The target, a tetratricopeptide repeat protein from Acetobacteraceae: MNYQLSPYHRHFLFPTWIRRIRARKIIRLANQARDARQWSLATENFHEALKQVPHRYDLWVQYGHALKESGLIIDAELSYRIALHGNPECADTYLQLGHVLKLQNRLAEAKAAYQEASRLDPNLSKNI

The starting binder, a 112-residue nanobody (VHH): EVQLVESGGGLVQAGGSLRLSCVASGIDISESILAWYRQPPGNERDWVATIAEDLILYADSVKGRFTVSRDNAKNTLYLQMNSLEPEDTATYYCWDFKHKIWGQGTLVTVSS

Predicted structure:
């Protein structure tokens, strides 16, 4: 792609639709790395994808999973919180947030996250 | 080598304002996912805000009072803090998601 579309697009060199096209390959690589349990590579590719398409809140969940599996618990917590800003009705994401808060010994906050997960899916509390 | 240097902290009375800066080198902040964190005395670091492209998110405790912005020409991330409260007292850090790098921090003290 050799041309910018319009001066009314954002200040970046590539328009939003080009960034979405570029992100498709990166997302595929991230998913392949995740499925192969190559967590360091998965985090790198999910991060690169989110640079292009930061409003893909489903990818912030996947990034959180890869970060957690890589032992990067604080980063995983933030990734899950970003995902919940976009999709606040996802019980499973609240559950994961609870887990990473518990790993940090932040028990009151973990309890609040688990309670929200149970509010959104009452059967989920049986598995905590 | 990637470096983040925070500045602009200081002592301010409740209700006041401060603007923090995070000057980056070794990365291009216009293409980075960056965050502000703060660590109150004797406590764990708390997330404050994240910026990724055109996505800017704030913790509930600072929403409406704090604003994140970038100056790409200076490769600098800003945190404008208004209506400061004593509970905002903390060392503030900027954070780069890719390189897992903290700055040295800048202390903000809000007196009542």
């Amino acid at each position: 792609m050799n041309y910018q579309l319009s001066p009314y697009h954002r200040h970046f060199l590539f328009p939003t639709w080009i960034r979405r096209i570029r992100a498709r390959k990166i997302i595929r690589l991230a998913n392949q790395a995740r499925d192969a349990r190559q967590w360091s590579l998965a985090t790198e590719n999910f991060h690169e994808a989110l640079k292009q398409v930061p409003h893909r809140y489903d990818l912030w969940v996947q990034y959180g999973h890869a970060l957690k599996e890589s032992g990067l618990i604080i980063d995983a917590e933030l990734s899950y919180r970003i995902a919940l800003h976009g999709n606040p009705e996802c019980a499973d994401t609240y559950l994961q947030l609870g887990h990473v808060l518990k790993l940090q010994n932040r028990l009151a906050e973990a309890k609040a996250a688990y309670q929200e997960a149970s509010r959104l899916d009452p059967n989920l509390s049986k598995n905590i | 080598e990637v470096q983040l240097v925070e500045s602009g902290g200081g002592l301010v009375q409740a209700g006041g304002s401060l603007r923090l800066s995070c000057v980056a080198s070794g990365i291009d902040i216009s293409e980075s996912i960056l965050a502000w964190y703060r660590q109150p005395p004797g406590n764990e670091r708390d997330w404050v805000a994240t910026i990724a492209e055109d996505l800017i998110l704030y913790a509930d405790s600072v929403k409406g009072r704090f604003t994140v912005s970038r100056d790409n020409a200076k490769n600098t991330l800003y945190l404008q803090m208004n209506s400061l409260e004593p509970e905002d007292t903390a060392t503030y850090y900027c954070w780069d998601f890719k390189h897992k790098i903290w700055g040295q921090g800048t202390l903000v003290t809000v007196s009542s």

The site is mostly helical. On the target, W60, Y63, L78 and I82 form a hydrophobic patch, with K51 and D75 supplying charge and a loop presenting P54 and H55. The nanobody starts out covering it with all three CDRs and its framework residues Y37 and W47. Numbering is sequential along each chain and follows no antibody scheme. All structures and outcomes here are computed predictions, so real binding may differ.

The first mutant is D54L, in CDR2, where the aspartate hydrogen-bonds to target H55. This change is predicted to worsen binding greatly. The nanobody adopts a different pose, with L54 lying against target D75 and making a backbone hydrogen bond to it. Leucine's side chain cannot accept a hydrogen bond, so the binder has probably lost something that helps position CDR2.

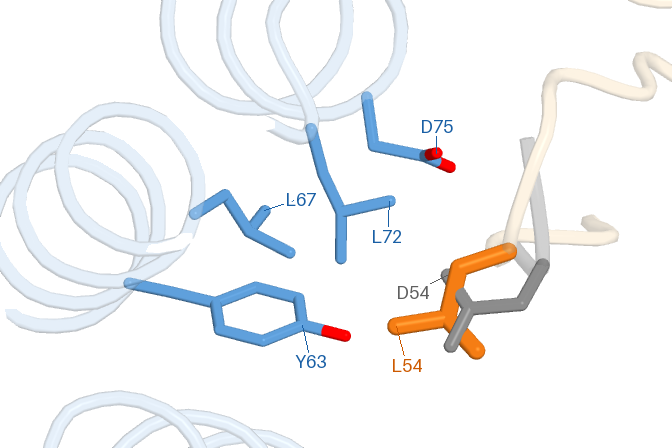
D54L near target Y63, L67, L72 and D75, with the old binder laid onto the new pose, the old side chain in gray, the new one in orange and target residues in blue. These views use one predicted model apiece and draw its polar contacts as dashes; a bond that most other predictions lack is treated as absent in the text.

Next door, L55I alters a leucine that rests against target P54, H55 and Y57. This binder is predicted to bind more strongly than the running best. I55 keeps those neighbors and also reaches target I82 and H85. The pose shifts, bringing binder A35 to target L78 and binder Y37 to target I74 and E77, while CDR1 gives up some contact around target K51. Isoleucine branches closer to the backbone, which may fit better between the target's loop and helix. L55I is carried forward.

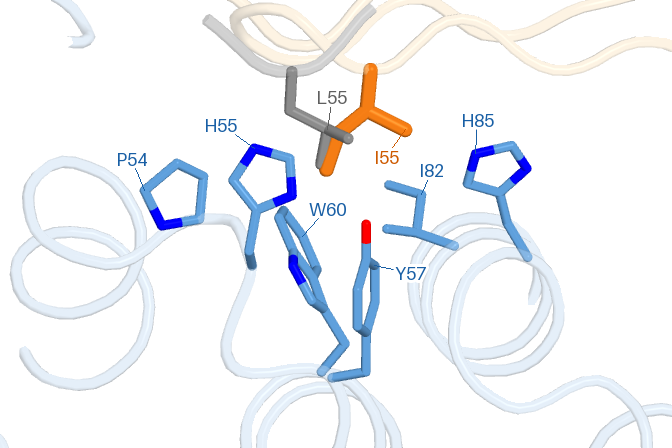
L55I among target P54, H55, Y57, W60, I82 and H85.

A52Y enlarges a CDR2 alanine that only grazes target W60 and I82. The modelled complex binds about as tightly as the running best. The tyrosine settles against target W60 and binder K100 gains a salt bridge to target D75, but binder E53 leaves target P54 and binder K98 loses a backbone hydrogen bond. Gains and losses may simply cancel, and alanine stays.

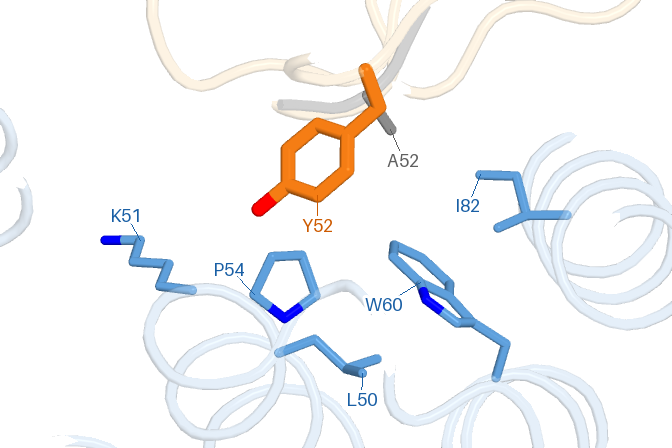
A52Y beside target L50, K51, P54, W60 and I82.

I33D, E53H and L57W come together. In CDR1, I33 touches target H47 and W60; in CDR2, E53 meets target H11 and P54, and L57 lies along target R81, I82 and H85. Taken as a set, they appear to disfavor binding heavily in the prediction. D33 and H53 find hydrogen bonds to target H47 and the L50 backbone, and W57 still reaches target I82 and H85. However, the pose shifts, breaking the bond from binder D54 to target H55 and pulling binder I55 off target Y57 and I82. Charge beside target W60 could be costly, though no single change can be blamed.

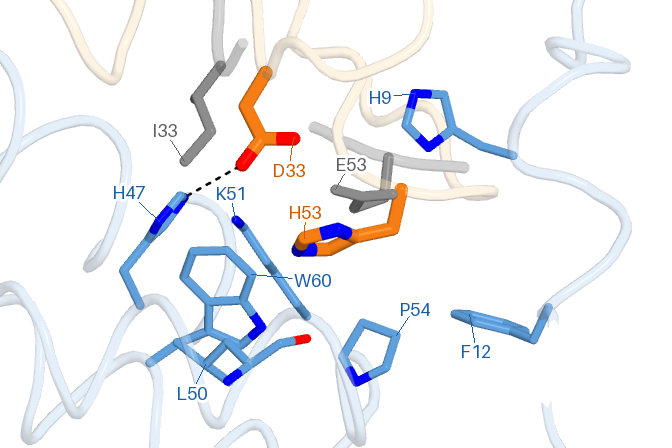
E53H and I33D with target H47, L50, K51, P54 and W60.

D54R, I56T and L57D rewrite the CDR2 stretch that bonds to target H55, brushes H85 and covers R81 and I82. Carrying them, the predicted complex appears far less stable than the running best. No reliable pose emerges, so there are no new contacts to read. Reversing the charge at 54 and putting a carboxylate by hydrophobic target I82 are both plausible causes.

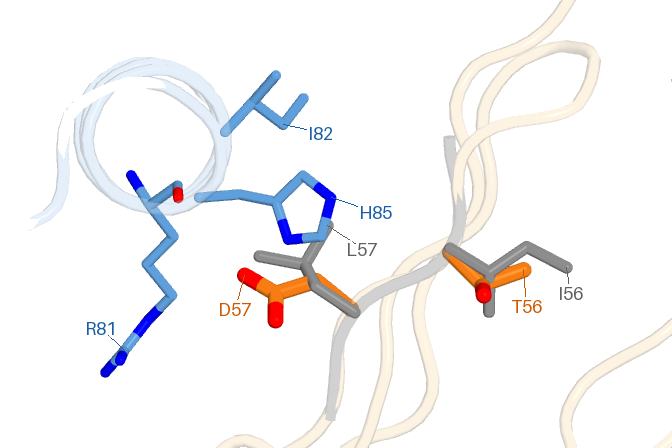
L57D and I56T laid onto the earlier design's pose, near target R81, I82 and H85.

T50W replaces a small CDR2 residue that sits against target I82. With it, the nanobody is expected to rank far below the running best as a binder. Its placement on the target becomes uncertain. My reading is that an indole needs more room than this part of the interface offers.

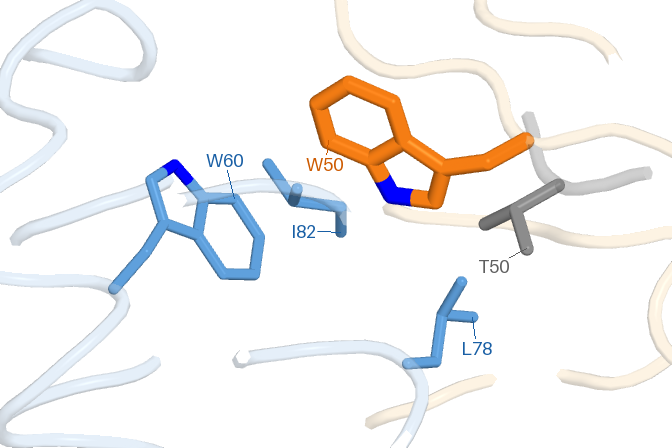
T50W with target W60, L78 and I82.

Consider D54N, L57K and F97I. Binder D54 bonds to target H55, L57 contacts target R81, I82 and H85, and F97 in CDR3 nestles among target Y63, L67, D75 and L78. The combination is predicted to worsen binding sharply and yields no trustworthy pose. Lysine near target R81 might be repelled, but its effect cannot be separated from the other two.

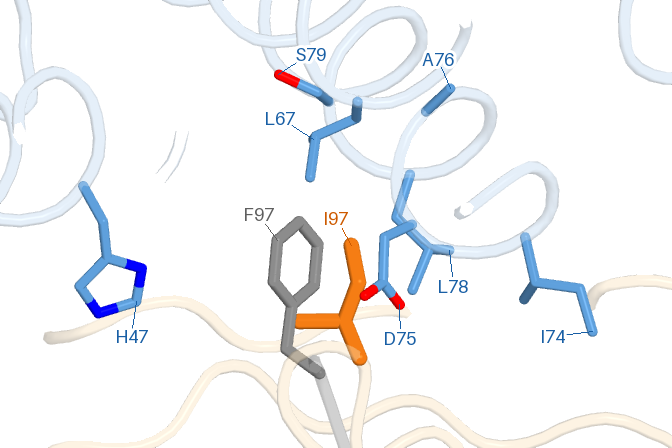
F97I laid onto the earlier design's pose, near target L67, I74, D75 and L78.

A52S adds a hydroxyl to the alanine at the edge of target W60 and I82. This binder is computed to bind much more weakly than the running best. Serine finds no lasting partner, and its neighbors suffer: binder T50 leaves target I82, and binder D54 loses its bond to target H55. Since tyrosine is tolerated here, size is an unlikely explanation. A small polar group may be poorly suited to these hydrophobic surroundings.

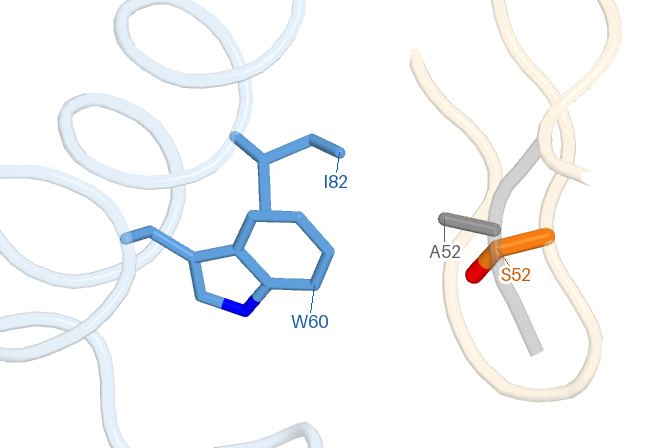
A52S next to target W60 and I82.

D54S shortens the binder side chain that hydrogen-bonds to target H55 and removes its charge. The resulting complex is predicted to bind far less tightly than the running best. Serine only skims the histidine, while binder I55 loses target Y57 and binder Y37 loses target I74. Together with D54L, this suggests that aspartate's reach or charge helps seat the loop.

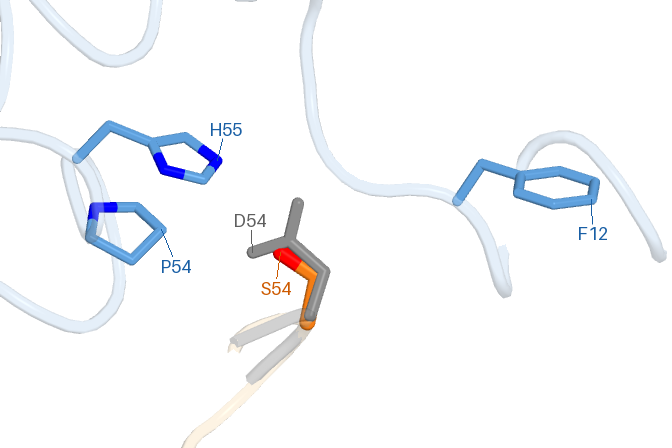
D54S near target F12, P54 and H55.

The next mutant combines E31Y, I33L and F97W. In CDR1, E31 forms a salt bridge with target K51 and I33 touches target H47 and W60, while binder F97 meets target Y63, L67, D75 and L78. Taken together, the changes appear to disfavor predicted binding. Y31 turns to target H11 and F12, L33 keeps the same partners, and W97 trades target L67 and D75 for W60, S79 and I82. The new aromatic contacts perhaps fail to repay the lost salt bridge and CDR3 contacts.

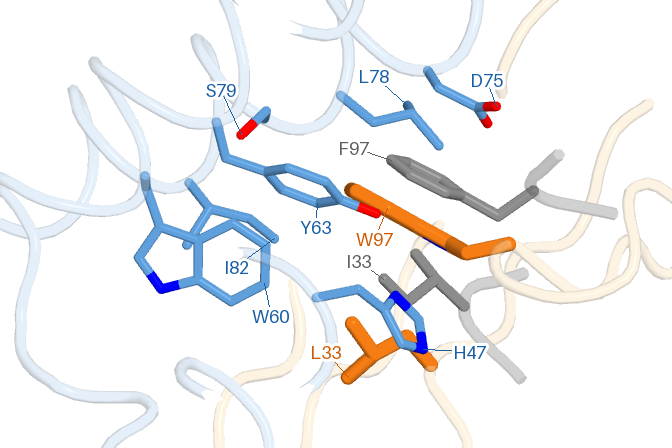
F97W and I33L among target H47, W60, Y63, L78 and I82.

K100L removes the charge from a CDR3 residue that leans on target L72. Carrying it, the modelled complex appears less stable than the running best. The pose shifts and leucine lands on target H47. Binder W47, T50 and W95 take over target L78 from binder A35 and Y37, and the hydrogen bond to target E77 goes. Lysine may help hold CDR3 near acidic target D75, even without a salt bridge in the running best.

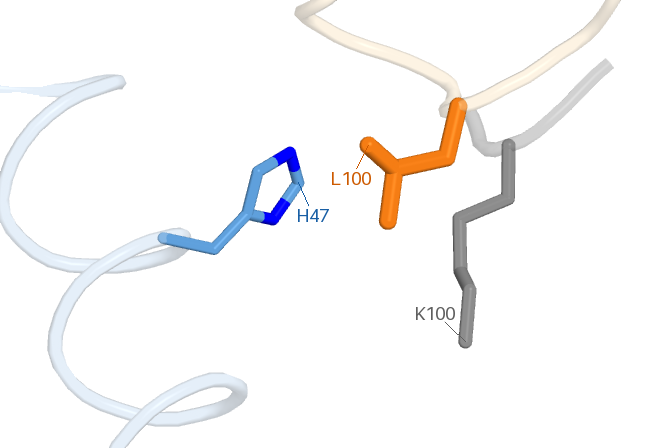
K100L beside target H47, with the old binder laid onto the new pose.

T50F, A52S and D54N all fall in CDR2, where the original residues contact target I82, lightly touch W60 and bond to H55. With these changes, the nanobody is expected to rank far below the running best. It cannot be placed with confidence. A52S is already damaging alone, and the phenylalanine may add the crowding suspected for T50W.

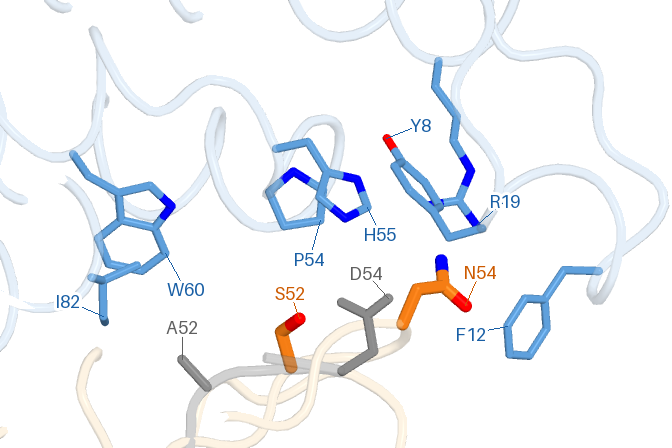
D54N and A52S with target P54, H55, W60 and I82.

Now consider E53V, D54S and I56L. Binder E53 and D54 hydrogen-bond to target H11 and H55 respectively, and binder I56 scarcely reaches target H85. Predicted binding gets much worse. V53 touches target P54, L56 stays peripheral, and S54 does bond to target H55 this time. Yet binder T50 loses target I82, and backbone hydrogen bonds to target R106 and D75 disappear. A bond to the histidine is apparently not enough by itself.

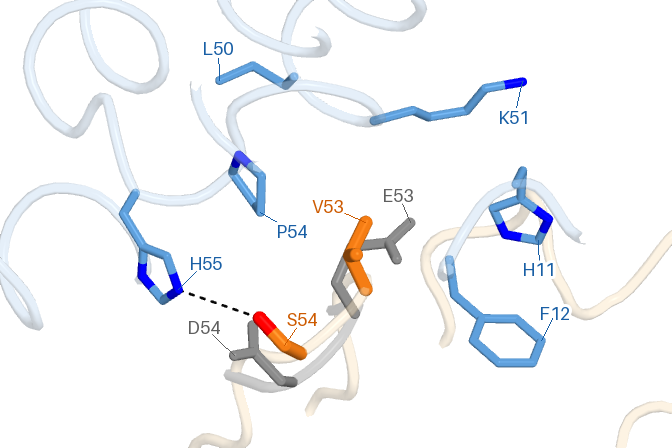
E53V and D54S near target H11, K51, P54 and H55.

E53D, L57V and F97M span CDR2 and CDR3. Beforehand, E53 meets target H11 and P54, L57 meets target R81, I82 and H85, and F97 meets target Y63, L67, D75 and L78. This binder is predicted to bind more strongly than the running best. D53 just brushes target P54, V57 retains target I82 and H85, and M97 retains target Y63, L67 and D75. Binder K100 gains a salt bridge to target D75, although binder K98 loses its backbone bond there and binder I55 leaves target H85. Smaller or more flexible side chains may let the surfaces settle together, but the credit belongs to the set. All three are carried forward with L55I.

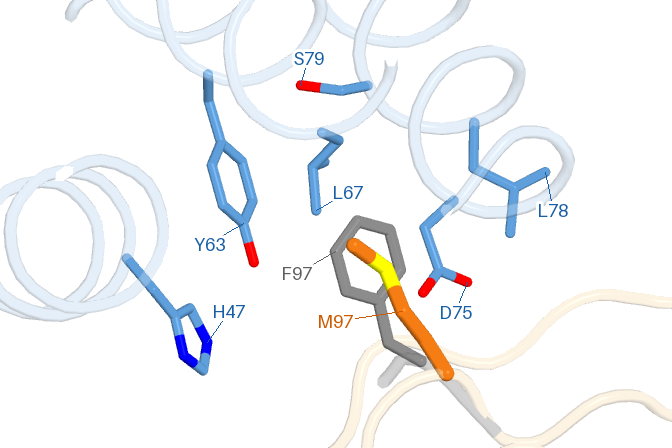
F97M among target Y63, L67, D75 and L78.

On that background come I55V, W95T and K100R. Binder I55 spans target P54, H55, Y57 and I82. In CDR3, W95 rests on target I74 and hydrogen-bonds to D75, while K100 touches target L72 and pairs with D75. The computed complex binds less tightly than the running best. R100 preserves lysine's contacts, but V55 loses target Y57 and I82, T95 has no steady partner, and the pose shifts. The two shortened side chains are the likelier causes.

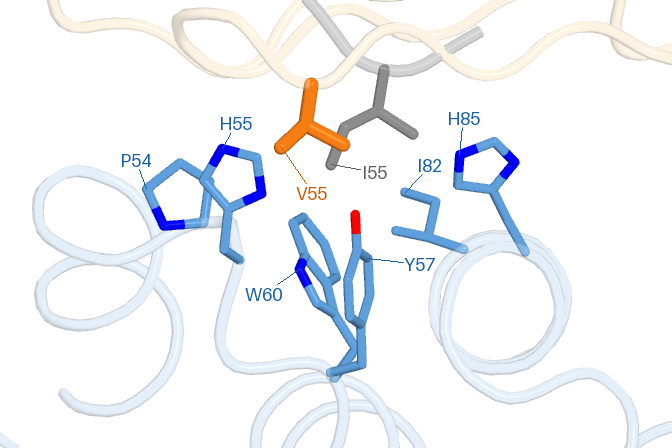
I55V with target P54, H55, Y57 and I82.

W95Q changes only the binder tryptophan that engages target I74 and D75. Taken on its own, it is predicted to disfavor binding strongly. Glutamine hardly reaches target D75, binder M97 loses target L67, and framework contacts with target E77 and R106 thin out. Glutamine can donate a hydrogen bond too, so the indole's rigid shape and broad surface probably matter.

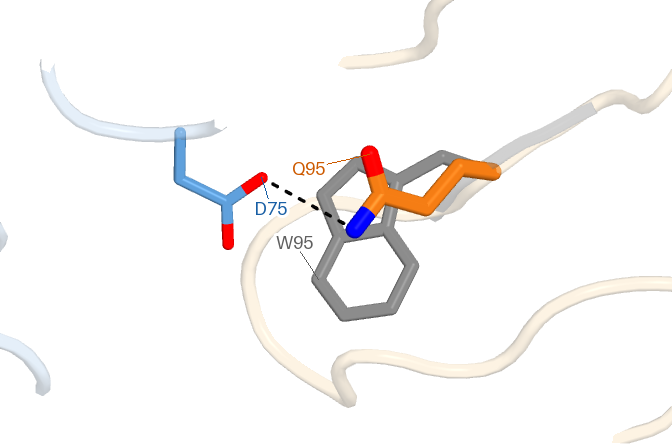
W95Q near target D75, with the old binder laid onto the new pose.

I33Y, A35W and I56H replace two CDR1 residues that touch target W60 and L78, and a CDR2 residue that grazes target H85. Carrying them, the modelled complex appears far less stable than the running best. Y33 reaches target H47 and W60, W35 stays on target L78, and H56 remains marginal. Binder Y37 no longer lies against target E77, nor binder W102 against target I74. The larger rings might prop the interface open, though these modest losses do not fully explain the drop.

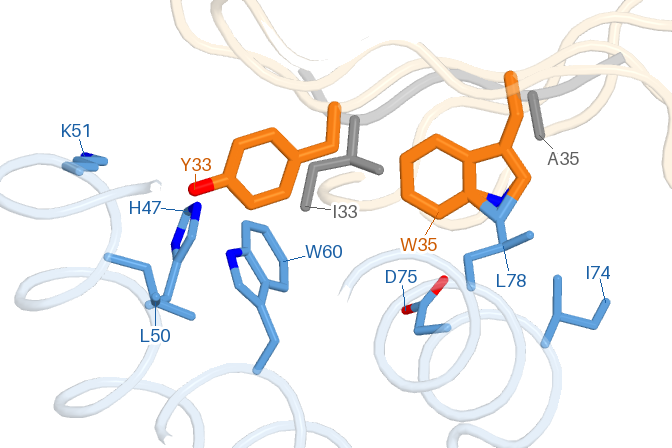
I33Y and A35W with target H47, W60, I74 and L78.

I56N puts a polar side chain at the CDR2 position that makes only glancing contact with target H85. With it, the nanobody is expected to rank alongside the running best as a binder. Asparagine touches the histidine just as lightly, suggesting that this side chain contributes little. Isoleucine stays.

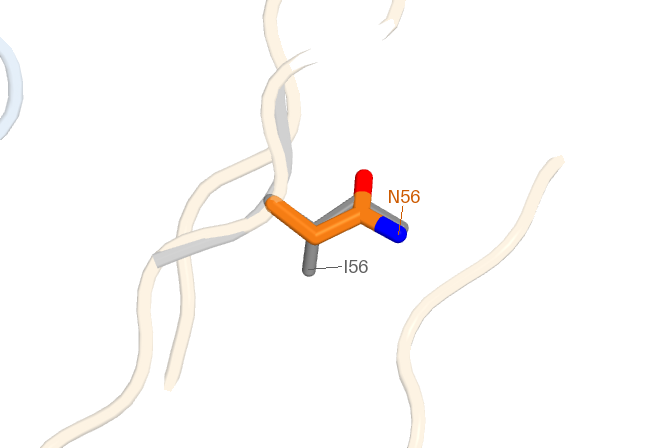
I56N, with no target residue close enough to be drawn.

The best design overall carries E53D, L55I, L57V and F97M. It is predicted to bind far better than the start, with a confidently modelled interface.

Its sequence: EVQLVESGGGLVQAGGSLRLSCVASGIDISESILAWYRQPPGNERDWVATIADDIIVYADSVKGRFTVSRDNAKNTLYLQMNSLEPEDTATYYCWDMKHKIWGQGTLVTVSS

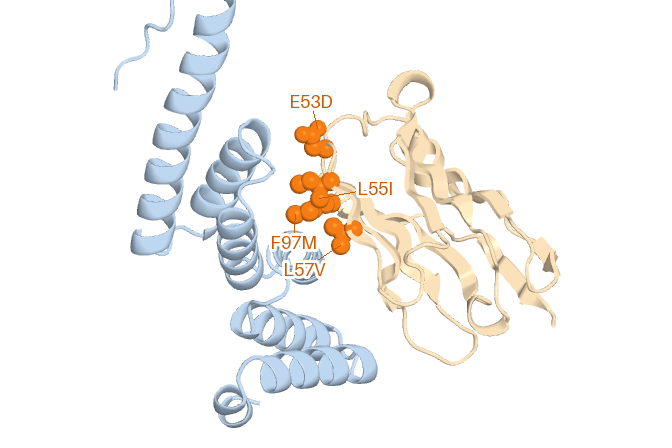
The whole final complex, with the target pale blue, the binder pale orange and the side chains that differ from the start as orange spheres.

For this target, the predictions favor compact side chains over the hydrophobic patch, with specific polar contacts around it. In the binder's CDR2, that means aspartate at 54 for target H55, isoleucine at 55 to bridge target Y57 and I82, and a small residue such as threonine at 50. In CDR3, they favor tryptophan at 95 for target I74 and D75, and a positive charge at 100 near that same aspartate. Binder D53, V57 and M97 are favored as a group. Binder E31, I33, A35 and framework Y37 complete the surface against target K51, W60, L78 and E77.

The predictions argue against replacing binder D54 or W95, and against tryptophan at 50, serine at 52 or leucine at 100. Charge at 57 and bulky rings in CDR1 also look unfavorable, though that evidence comes only from combined changes. Tyrosine at 52 and asparagine at 56 are tolerated without predicted gain. The broader inference is that a new contact is worth little here if it unseats the binder from the target's H55 loop or the helix running from I74 to H85.